Researcher: The surface this binder covers on its target is a patchwork: ends of helices, the loops between them, and the tail that closes the chain. It offers aromatic and greasy side chains beside several charged ones. The target is the helix-turn-helix domain of a bacteriophage CI repressor protein from Parapedobacter, and the binder is a nanobody. Here are the two starting sequences.
Target: MQNDKGVEINQRFFYALDKLVSEGSLKSARAFCMENDYLVTNLSRLRKEPSREFPLHLLEALVKDYGVSGDWLLTGKGHIIKKSLYM
Starting binder: EVQLVESGGGLVQAGDSLRLSCTASGRTSNTYYAAWFRQAPGKEREFVSVIRLYSGKTDYADSVRGRFSISADSAKNTVYLQMNSLKPEDTAVYYCAVTNIGERPYARIPGSYQHWGQGTQVTVSS

Predicted complex (target, then binder):
Amino acid sequence: MQNDKGVEINQRFFYALDKLVSEGSLKSARAFCMENDYLVTNLSRLRKEPSREFPLHLLEALVKDYGVSGDWLLTGKGHIIKKSLYM
Amino acid sequence: EVQLVESGGGLVQAGDSLRLSCTASGRTSNTYYAAWFRQAPGKEREFVSVIRLYSGKTDYADSVRGRFSISADSAKNTVYLQMNSLKPEDTAVYYCAVTNIGERPYARIPGSYQHWGQGTQVTVSS
């Protein structure tokens, strides 16, 4: 059974992760995995199989550590990155 | 671009307290760490304290842990360093800095910081 909302959240997670890497805020997806005690091979599998159950602590890490908007991540609405505290 | 201005330095006696402020002006985005570094004459610039701005998590050099406290006030665009129980070896120019690099190992490394203040002198006499 496929959950379309879960697939959309998975896709937004990877869009945000790739954006952070492209902007230089993260060196790589591997660096993100190392920070969060997650295997890079398991992350690669989540990218290829977006209907897999997504580990919640990776979502929390993007929000808490990198300022990705939780509203955007869960619903697709609003700005992807929250403004920094120094804004 | 962002400008950082430190304030609060001065001459004090051992055992005294000081509070340093670092206020940002201008536009910045993707700022992940704000940190204090210090440099005594003839020495390399050394890490003092850092705050991860999105989470509030803090870290300290061993030489200041328990005596110094870093905090941030987003409403004022200001980061503070509260320095208690000051010792003569704390004498240095104190610099604030910010970085857009979000990875934890880089938080203590001066070279990973893009924006620096001009520094404020702290002198602790015996």
């Amino acid at each position: 059974m496929q959950n379309d909302k879960g697939v959309e959240i998975n896709q937004r997670f990877f869009y945000a992760l790739d954006k952070l890497v492209s902007e230089g805020s993260l060196k790589s997806a591997r660096a993100f995995c190392m920070e969060n005690d997650y295997l890079v091979t398991n992350l690669s599998r989540l990218r290829k199989e977006p209907s897999r159950e997504f580990p919640l602590h990776l979502l929390e890490a993007l929000v808490k550590d990198y300022g990705v908007s939780g509203d955007w991540l869960l619903t697709g609405k609003g700005h992807i990155i929250k403004k920094s505290l120094y804004m | 671009e962002v400008q950082l201005v430190e304030s609060g330095g001065g001459l004090v006696q051992a055992g005294d307290s000081l509070r340093l402020s670092c206020t940002a002006s201008g536009r910045t985005s993707n700022t992940y760490y704000a940190a204090w570094f210090r440099q005594a004459p003839g020495k390399e610039r050394e890490f003092v304290s850092v705050i991860r701005l999105y989470s509030g998590k803090t870290d300290y050099a061993d030489s200041v842990r328990g005596r110094f406290s870093i905090s941030a006030d987003s409403a004022k665009n200001t980061v503070y360093l509260q320095m208690n129980s000051l010792k003569p070896e704390d004498t240095a120019v104190y610099y604030c800095a910010v970085t857009n690099i979000g990875e934890r190992p880089y938080a203590r490394i001066p070279g990973s910081y893009q924006h620096w203040g001009q520094g404020t002198q702290v002198t602790v006499s015996s």
Which parts of each chain meet?

Modeller: Every structure and binding effect discussed here is computed, not measured, so take each one as a prediction. Numbering is sequential along each chain, not an antibody scheme.

The target contributes three main patches. The first is the loop around S25, L26 and K27, with E35 on a nearby helix. The second is the stretch K64, D65, Y66 and G67. The third is the tail from K82 to M87, where Y86 is the most heavily contacted residue.

On the binder, CDR1 places Y32 against S25 and Y66, while N30 hydrogen-bonds to the target's E23. In CDR2, R52 forms a salt bridge with D65, L53 packs on L85 and Y86, and Y54 spreads over Y66, G67, K82, K83 and S84. In CDR3, the backbone of G102 bonds to S25 and Y66, E103 lies on L26 and K27, and R104 reaches E35 and D65. Framework residues, including A24 and V79, pack on Y86.

Researcher: Start in CDR1, with S29V. What does exchanging a small polar side chain for a greasy one do?

Modeller: It is predicted to be tolerated, with binding about the same, so the running best stays as it is. S29 has no steady contact with the target, which probably explains the small effect. The mutant's own contacts aren't predicted reliably enough to describe.

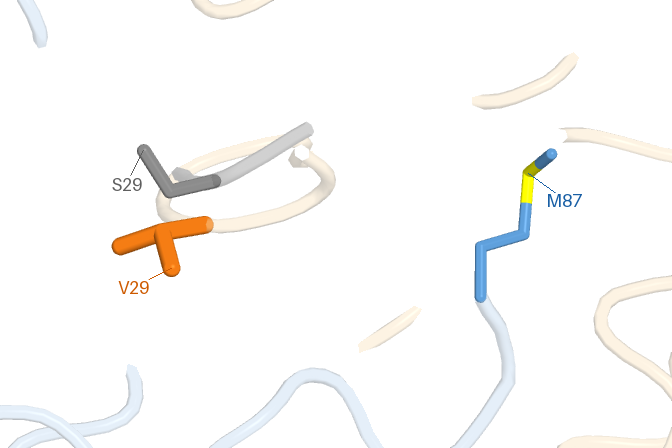
Close-up of S29V, with the old side chain in gray, the new one in orange and the target's M87 in blue. These views use one predicted model apiece and draw its polar contacts as dashes; the text follows the consensus of the predictions, so the two can differ.

Researcher: The next mutant combines S29N and A34Y in CDR1 with G102S in CDR3. How does it compare?

Modeller: The combination is computed to be unfavorable, and the running best is kept. A34 only grazes the target's Y86, whereas the backbone of G102 bonds to S25 and Y66. A34Y adds a large ring, and G102S adds a side chain where there was none. Either could disturb the fit, but nothing here separates the three substitutions.

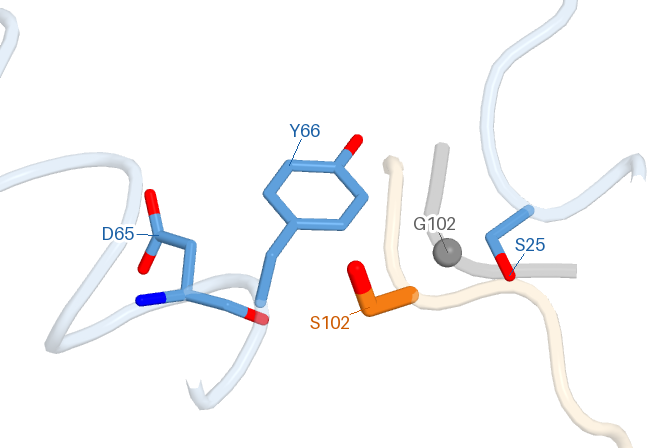
Close-up of G102S, laid onto the earlier design's pose, near the target's S25, D65 and Y66.

Researcher: Now R52T and Y54W in CDR2, together with E103W in CDR3?

Modeller: This mutant is predicted to be damaging, so it isn't carried forward. In the running best, R52 pairs with the target's D65, Y54 covers Y66, G67 and the K82–S84 stretch, and E103 packs on L26 and K27 while bonding to the K27 backbone. R52T and E103W both remove a charge, one facing an acid and the other beside a base. That is a plausible cost, though the share owed to each substitution is unknown.

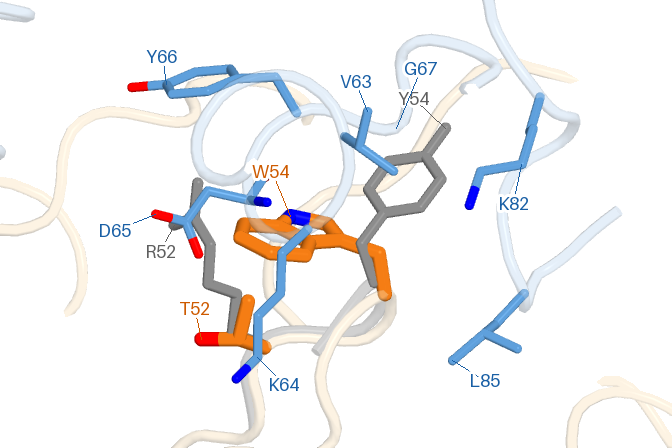
Close-up of Y54W and R52T, laid onto the earlier design's pose, around the target's D65, Y66, G67 and K82.

Researcher: What about T31V in CDR1 with N100T and E103L in CDR3?

Modeller: Unfavorable again, by the computed ranking, and the running best is unchanged. T31 lightly touches the target's S84 and Y86, and N100 does the same with G24 and S25. E103 has the fuller role, at L26 and K27. E103L gives up its negative charge beside K27, which may contribute, but the three substitutions can't be told apart.

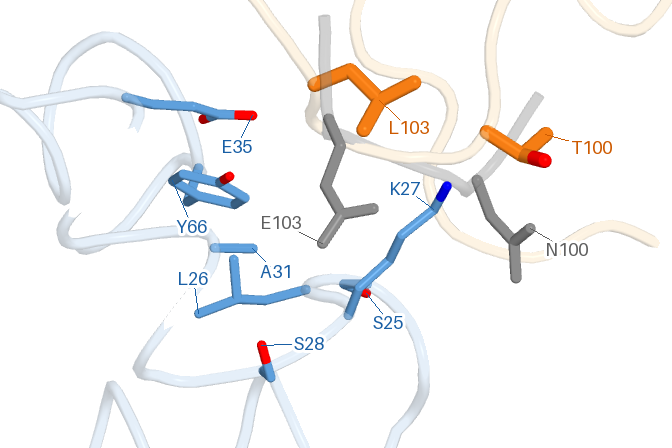
Close-up of E103L and N100T, with the target's S25, L26, K27 and E35 among the residues drawn.

Researcher: Take N100 by itself, then: N100L, polar to greasy, in CDR3.

Modeller: Even alone, this substitution is predicted to be damaging, and the running best stays. The contacts don't really explain it. N100 makes only slight contact with G24 and S25 on the target, and no dependable set of contacts is available for L100.

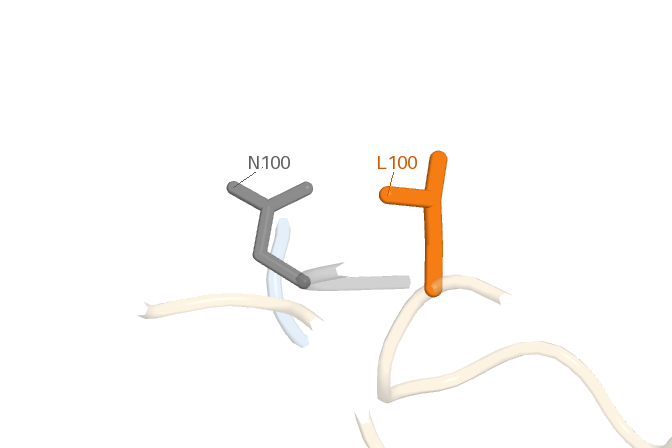
Close-up of N100L, with no target residue close enough to be drawn.

Researcher: Back to CDR1, with Y32A. That trims a large aromatic side chain to a very small one.

Modeller: Y32A is computed to be unfavorable, so Y32 remains in the running best. Y32 packs on the target's S25 and Y66, and its side chain also bonds to the Y66 backbone. A32 has neither the ring nor a polar group, so losing both kinds of contact is the likely reason.

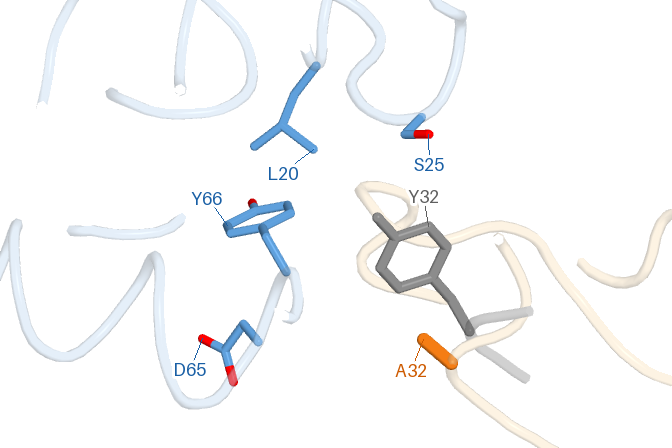
Close-up of Y32A, with the target's L20, S25, D65 and Y66.

Researcher: Y32N keeps a polar group at that position but drops the ring. Does that change the picture?

Modeller: No: Y32N is also predicted to be damaging, and the running best holds. The original packing on S25 and Y66 relies on a broad aromatic side chain. N32 could in principle still form a hydrogen bond, but it is smaller and has no ring, so polarity alone appears not to be enough.

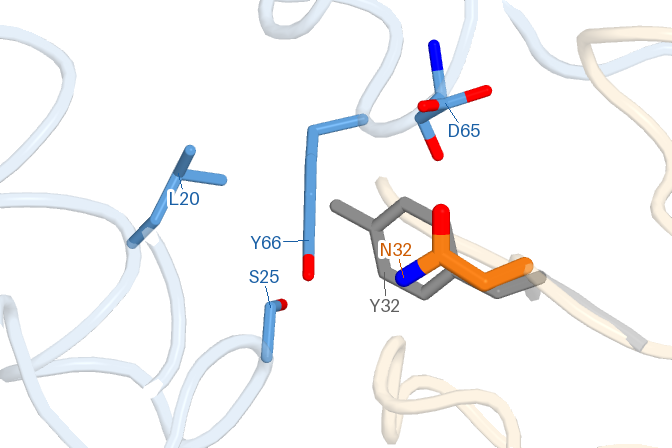
Close-up of Y32N, with the target's L20, S25, D65 and Y66.

Researcher: The next mutant carries S29T and A34D in CDR1, plus I101L in CDR3.

Modeller: Together they are computed to be unfavorable, and none is carried forward. S29 has no steady partner, A34 lies lightly against the target's Y86, and I101 brushes G24 and S25. A34D puts a charge near an aromatic ring, which is a possible cost. The mutant's contacts are too uncertain to settle the point or to clear the other two.

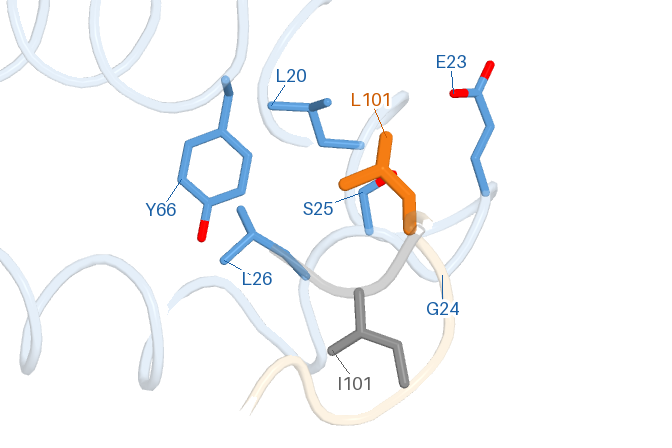
Close-up of I101L, laid onto the earlier design's pose, near the target's L20, G24, S25 and L26.

Researcher: Y54Q now, in CDR2. It swaps an aromatic side chain for a flexible polar one.

Modeller: That swap is predicted to be damaging, leaving Y54 in the running best. Y54 packs across the target's Y66, G67, K82, K83 and S84, and its side chain bonds to the K82 backbone. Q54 can still hydrogen-bond but has no ring, so the loss of broad packing is the likelier problem.

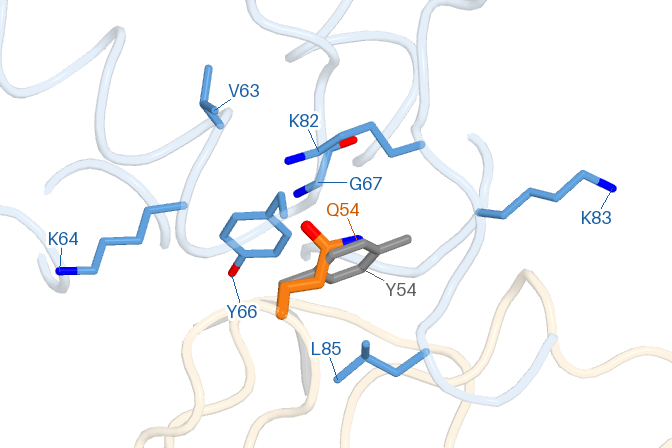
Close-up of Y54Q, laid onto the earlier design's pose, with the target's Y66, G67, K82 and K83 among the residues drawn.

Researcher: What if three positions change at once: Y32E in CDR1, Y54V in CDR2 and E103Q in CDR3?

Modeller: The combined mutant is computed to be unfavorable, and the running best is retained. Y32 and Y54 both rest on the target's Y66, and E103 sits on L26 and K27. Two aromatic rings disappear together, which plausibly weakens the packing around Y66. The effect of E103Q can't be isolated.

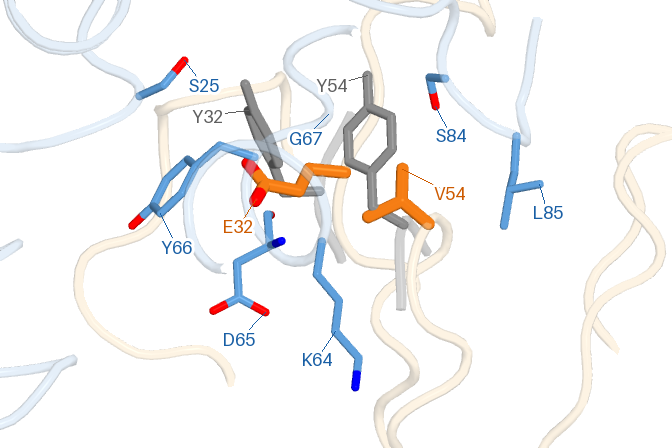
Close-up of Y54V and Y32E, laid onto the earlier design's pose, near the target's S25, D65, Y66 and G67.

Researcher: A34 has changed only in company so far. What does A34V do alone?

Modeller: A34V is predicted to be strongly advantageous and becomes part of the new running best. A34 merely grazed the target's Y86, but V34 packs on it. Elsewhere, T28 gains hydrogen bonds to the Y86 backbone through both its own backbone and its side chain, and the N77 side chain bonds there too. The packing of S74 on L85 is lost. A modest increase in greasy surface seems to suit this spot beside Y86.

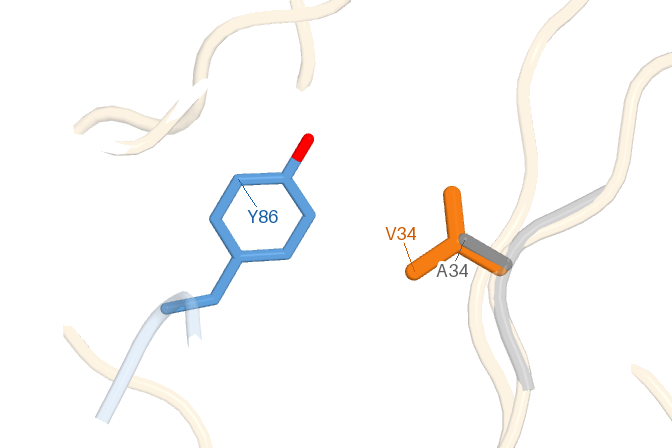
Close-up of A34V beside the target's Y86.

Researcher: With V34 in place, consider R27Y in CDR1, L53V in CDR2 and G102D in CDR3.

Modeller: That mutant is computed to be strongly unfavorable, and the running best stays put. R27 lightly touches the target's Y86, L53 packs on L85, and the G102 backbone pairs with the S25 backbone. G102D introduces bulk and charge at a position that had no side chain, a reasonable suspect but not a proven one within a triple change.

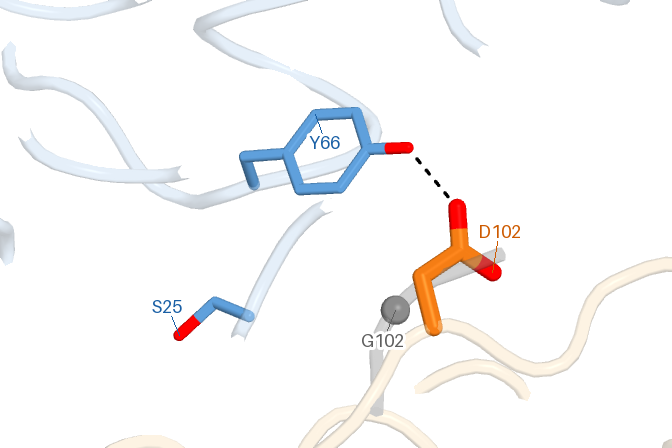
Close-up of G102D, near the target's S25 and Y66.

Researcher: And Y32W with V34R, both in CDR1, plus E103Q in CDR3?

Modeller: Strongly damaging, according to the prediction, so V34 and its neighbors are kept. V34 packs on the target's Y86, Y32 on S25 and Y66, and E103 on L26 and K27. V34R replaces a compact greasy side chain with a long charged one, which may spoil the packing on Y86. Y32W and E103Q could also contribute.

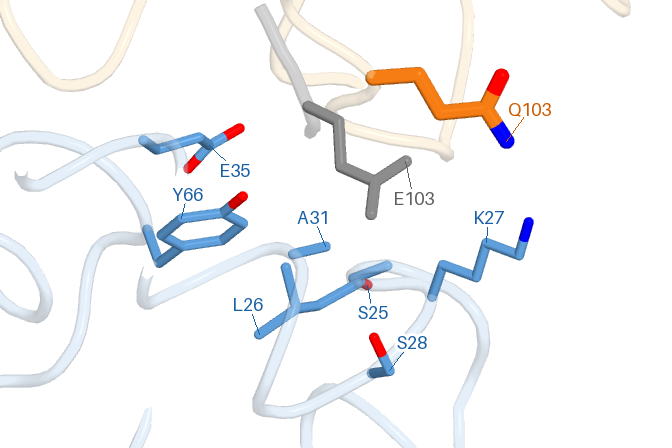
Close-up of E103Q, laid onto the earlier design's pose, with the target's L26, K27, A31 and E35 among the residues drawn.

Researcher: Y32W returns in the next mutant, this time with R52N in CDR2 and R104G in CDR3.

Modeller: The set is predicted to be strongly damaging, and the running best doesn't change. R52 packs on the target's D65 and bonds to its backbone. R104 forms a salt bridge with D65 and hydrogen bonds with E35. Two positive charges vanish beside these acids, a likely cost, although Y32W is changed as well.

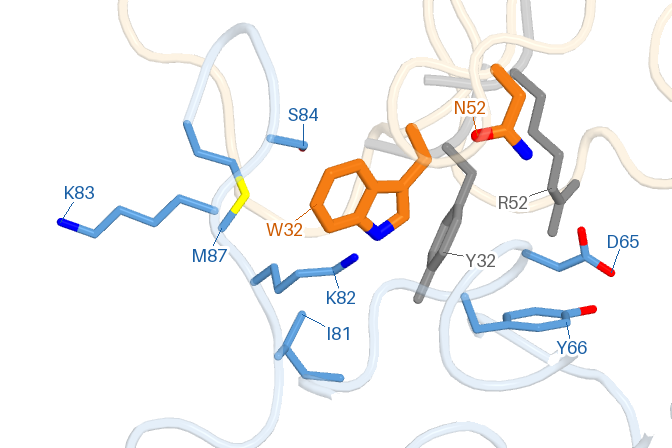
Close-up of Y32W and R52N, laid onto the earlier design's pose, near the target's D65, Y66, K82 and S84.

Researcher: E103 has been replaced by W, L and Q, always alongside other changes. What about E103D alone, which keeps the charge on a shorter side chain?

Modeller: E103D is computed to be favorable, a plain improvement, and joins A34V in the running best. D103 keeps the packing on the target's L26 and K27 and the side-chain bond to the K27 backbone. It also lies near E35, a like charge and so a possible drawback. Other contacts appear: L4 packs on Y86, N30 bonds to S84, and R104 packs on E35. Retaining the negative charge beside K27 probably helps, but the contacts don't show clearly why the shorter acid ranks higher.

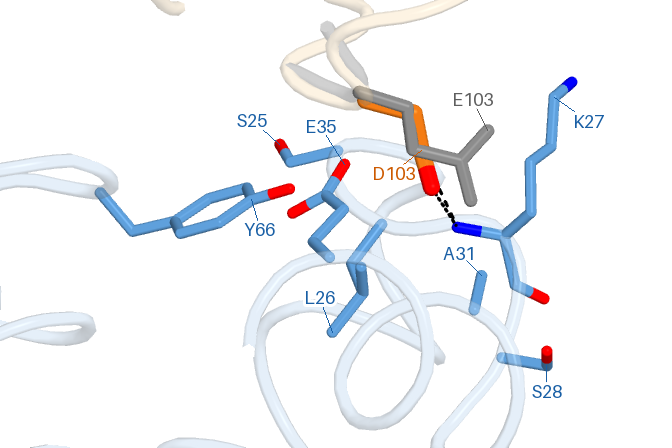
Close-up of E103D, with the target's L26, K27, A31 and E35 among the residues drawn.

Researcher: From that design, try R52L in CDR2 with G102D and R104Y in CDR3.

Modeller: This mutant is predicted to be strongly damaging, and D103 and V34 carry on without it. The running best has R52 against the target's D65, the G102 backbone paired with S25, and R104 linked to both D65 and E35. R52L and R104Y remove positive charges facing acids, which probably hurts. G102D may add to the loss, and the three remain entangled.

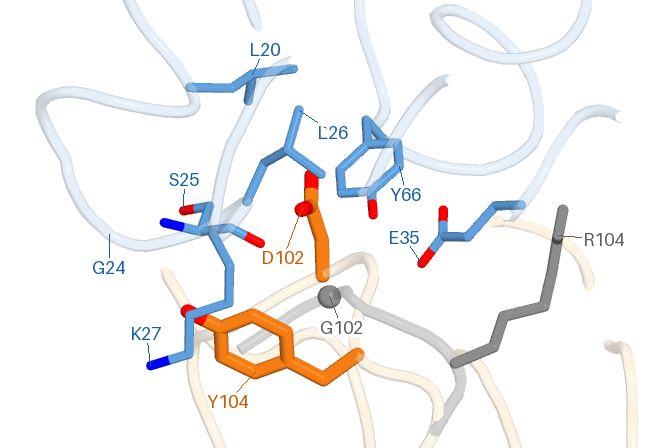
Close-up of R104Y and G102D, laid onto the earlier design's pose, near the target's S25, K27, E35 and Y66.

Researcher: Next come N30V in CDR1, and R104K with P105A in CDR3.

Modeller: The trio is computed to be strongly favorable, and all three substitutions enter the running best. V30 keeps the packing on the target's M87 but gives up N30's hydrogen bond to S84. K104 keeps the salt bridge with D65 and the backbone bond to E35, while losing the side-chain bond to the E35 backbone. P105 barely met E35, and A105 has no steady contact. L53 now also packs on S84. Keeping a positive charge at 104 fits the acidic surroundings, but the gain can't be assigned to any one substitution.

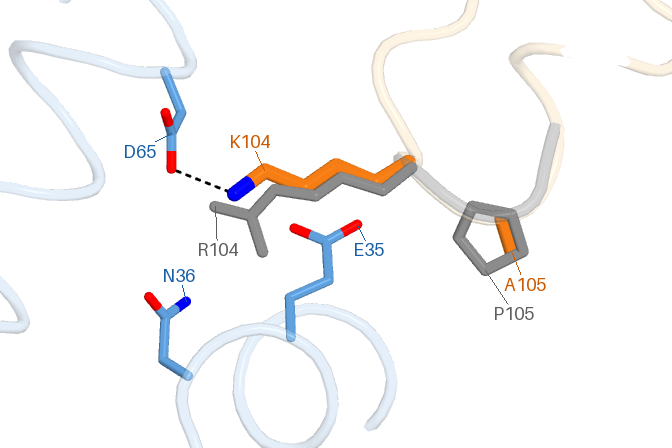
Close-up of R104K and P105A, with the target's E35, N36 and D65.

Researcher: Which design stands as the overall best, and how does it differ from the start?

Modeller: It is this last running best, with N30V + A34V + E103D + R104K + P105A. It is predicted to rank far better than the starting binder, and its interface is modelled with confidence.
Final binder: EVQLVESGGGLVQAGDSLRLSCTASGRTSVTYYVAWFRQAPGKEREFVSVIRLYSGKTDYADSVRGRFSISADSAKNTVYLQMNSLKPEDTAVYYCAVTNIGDKAYARIPGSYQHWGQGTQVTVSS

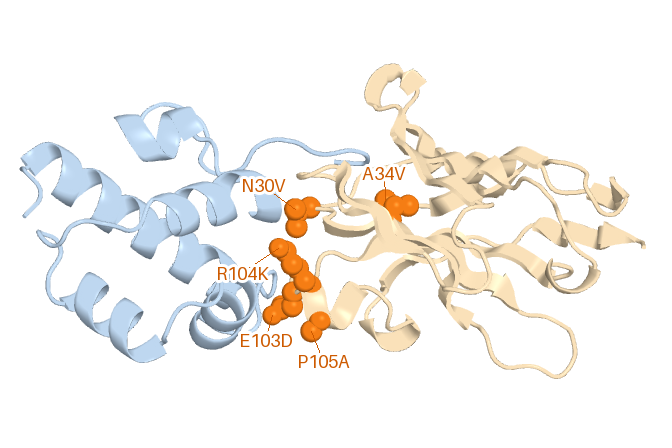
The whole final complex, with the target in pale blue, the binder in pale orange and the side chains that differ from the start as orange spheres.

Researcher: So what does this target want from a binder?

Modeller: The predictions favor aromatic side chains at 32 and 54, where they cover the target's Y66 and, from 54, its tail. At 32, both A and N lose on their own; at 54, Q does. W at either position appears only in losing combinations, so its own effect is unresolved.

At 34, they favor a compact greasy side chain against Y86. V is the clear gain, while Y, D and R all fall in losing groups. V30 may help in a similar way against M87, but it was never tested alone.

Near D65 and E35, positive charge looks valuable. R52 stays throughout, and its replacements T, N and L all arrive in losing combinations. At 104, K sits in a winning group, and G and Y in losing ones. Beside K27, an acid at 103 is favored, with D ahead of E; the uncharged replacements W, L and Q lose, though always in company.

G at 102 is best left alone: its backbone meets S25, and S and D there appear only in losing mutants. N100 also deserves caution, since N100L is damaging by itself even though its contacts are slight. S29, by contrast, tolerates V. The main things to avoid, then, are stripping the rings from 32 or 54, putting charge at 34, and removing the charges that face D65, E35 and K27.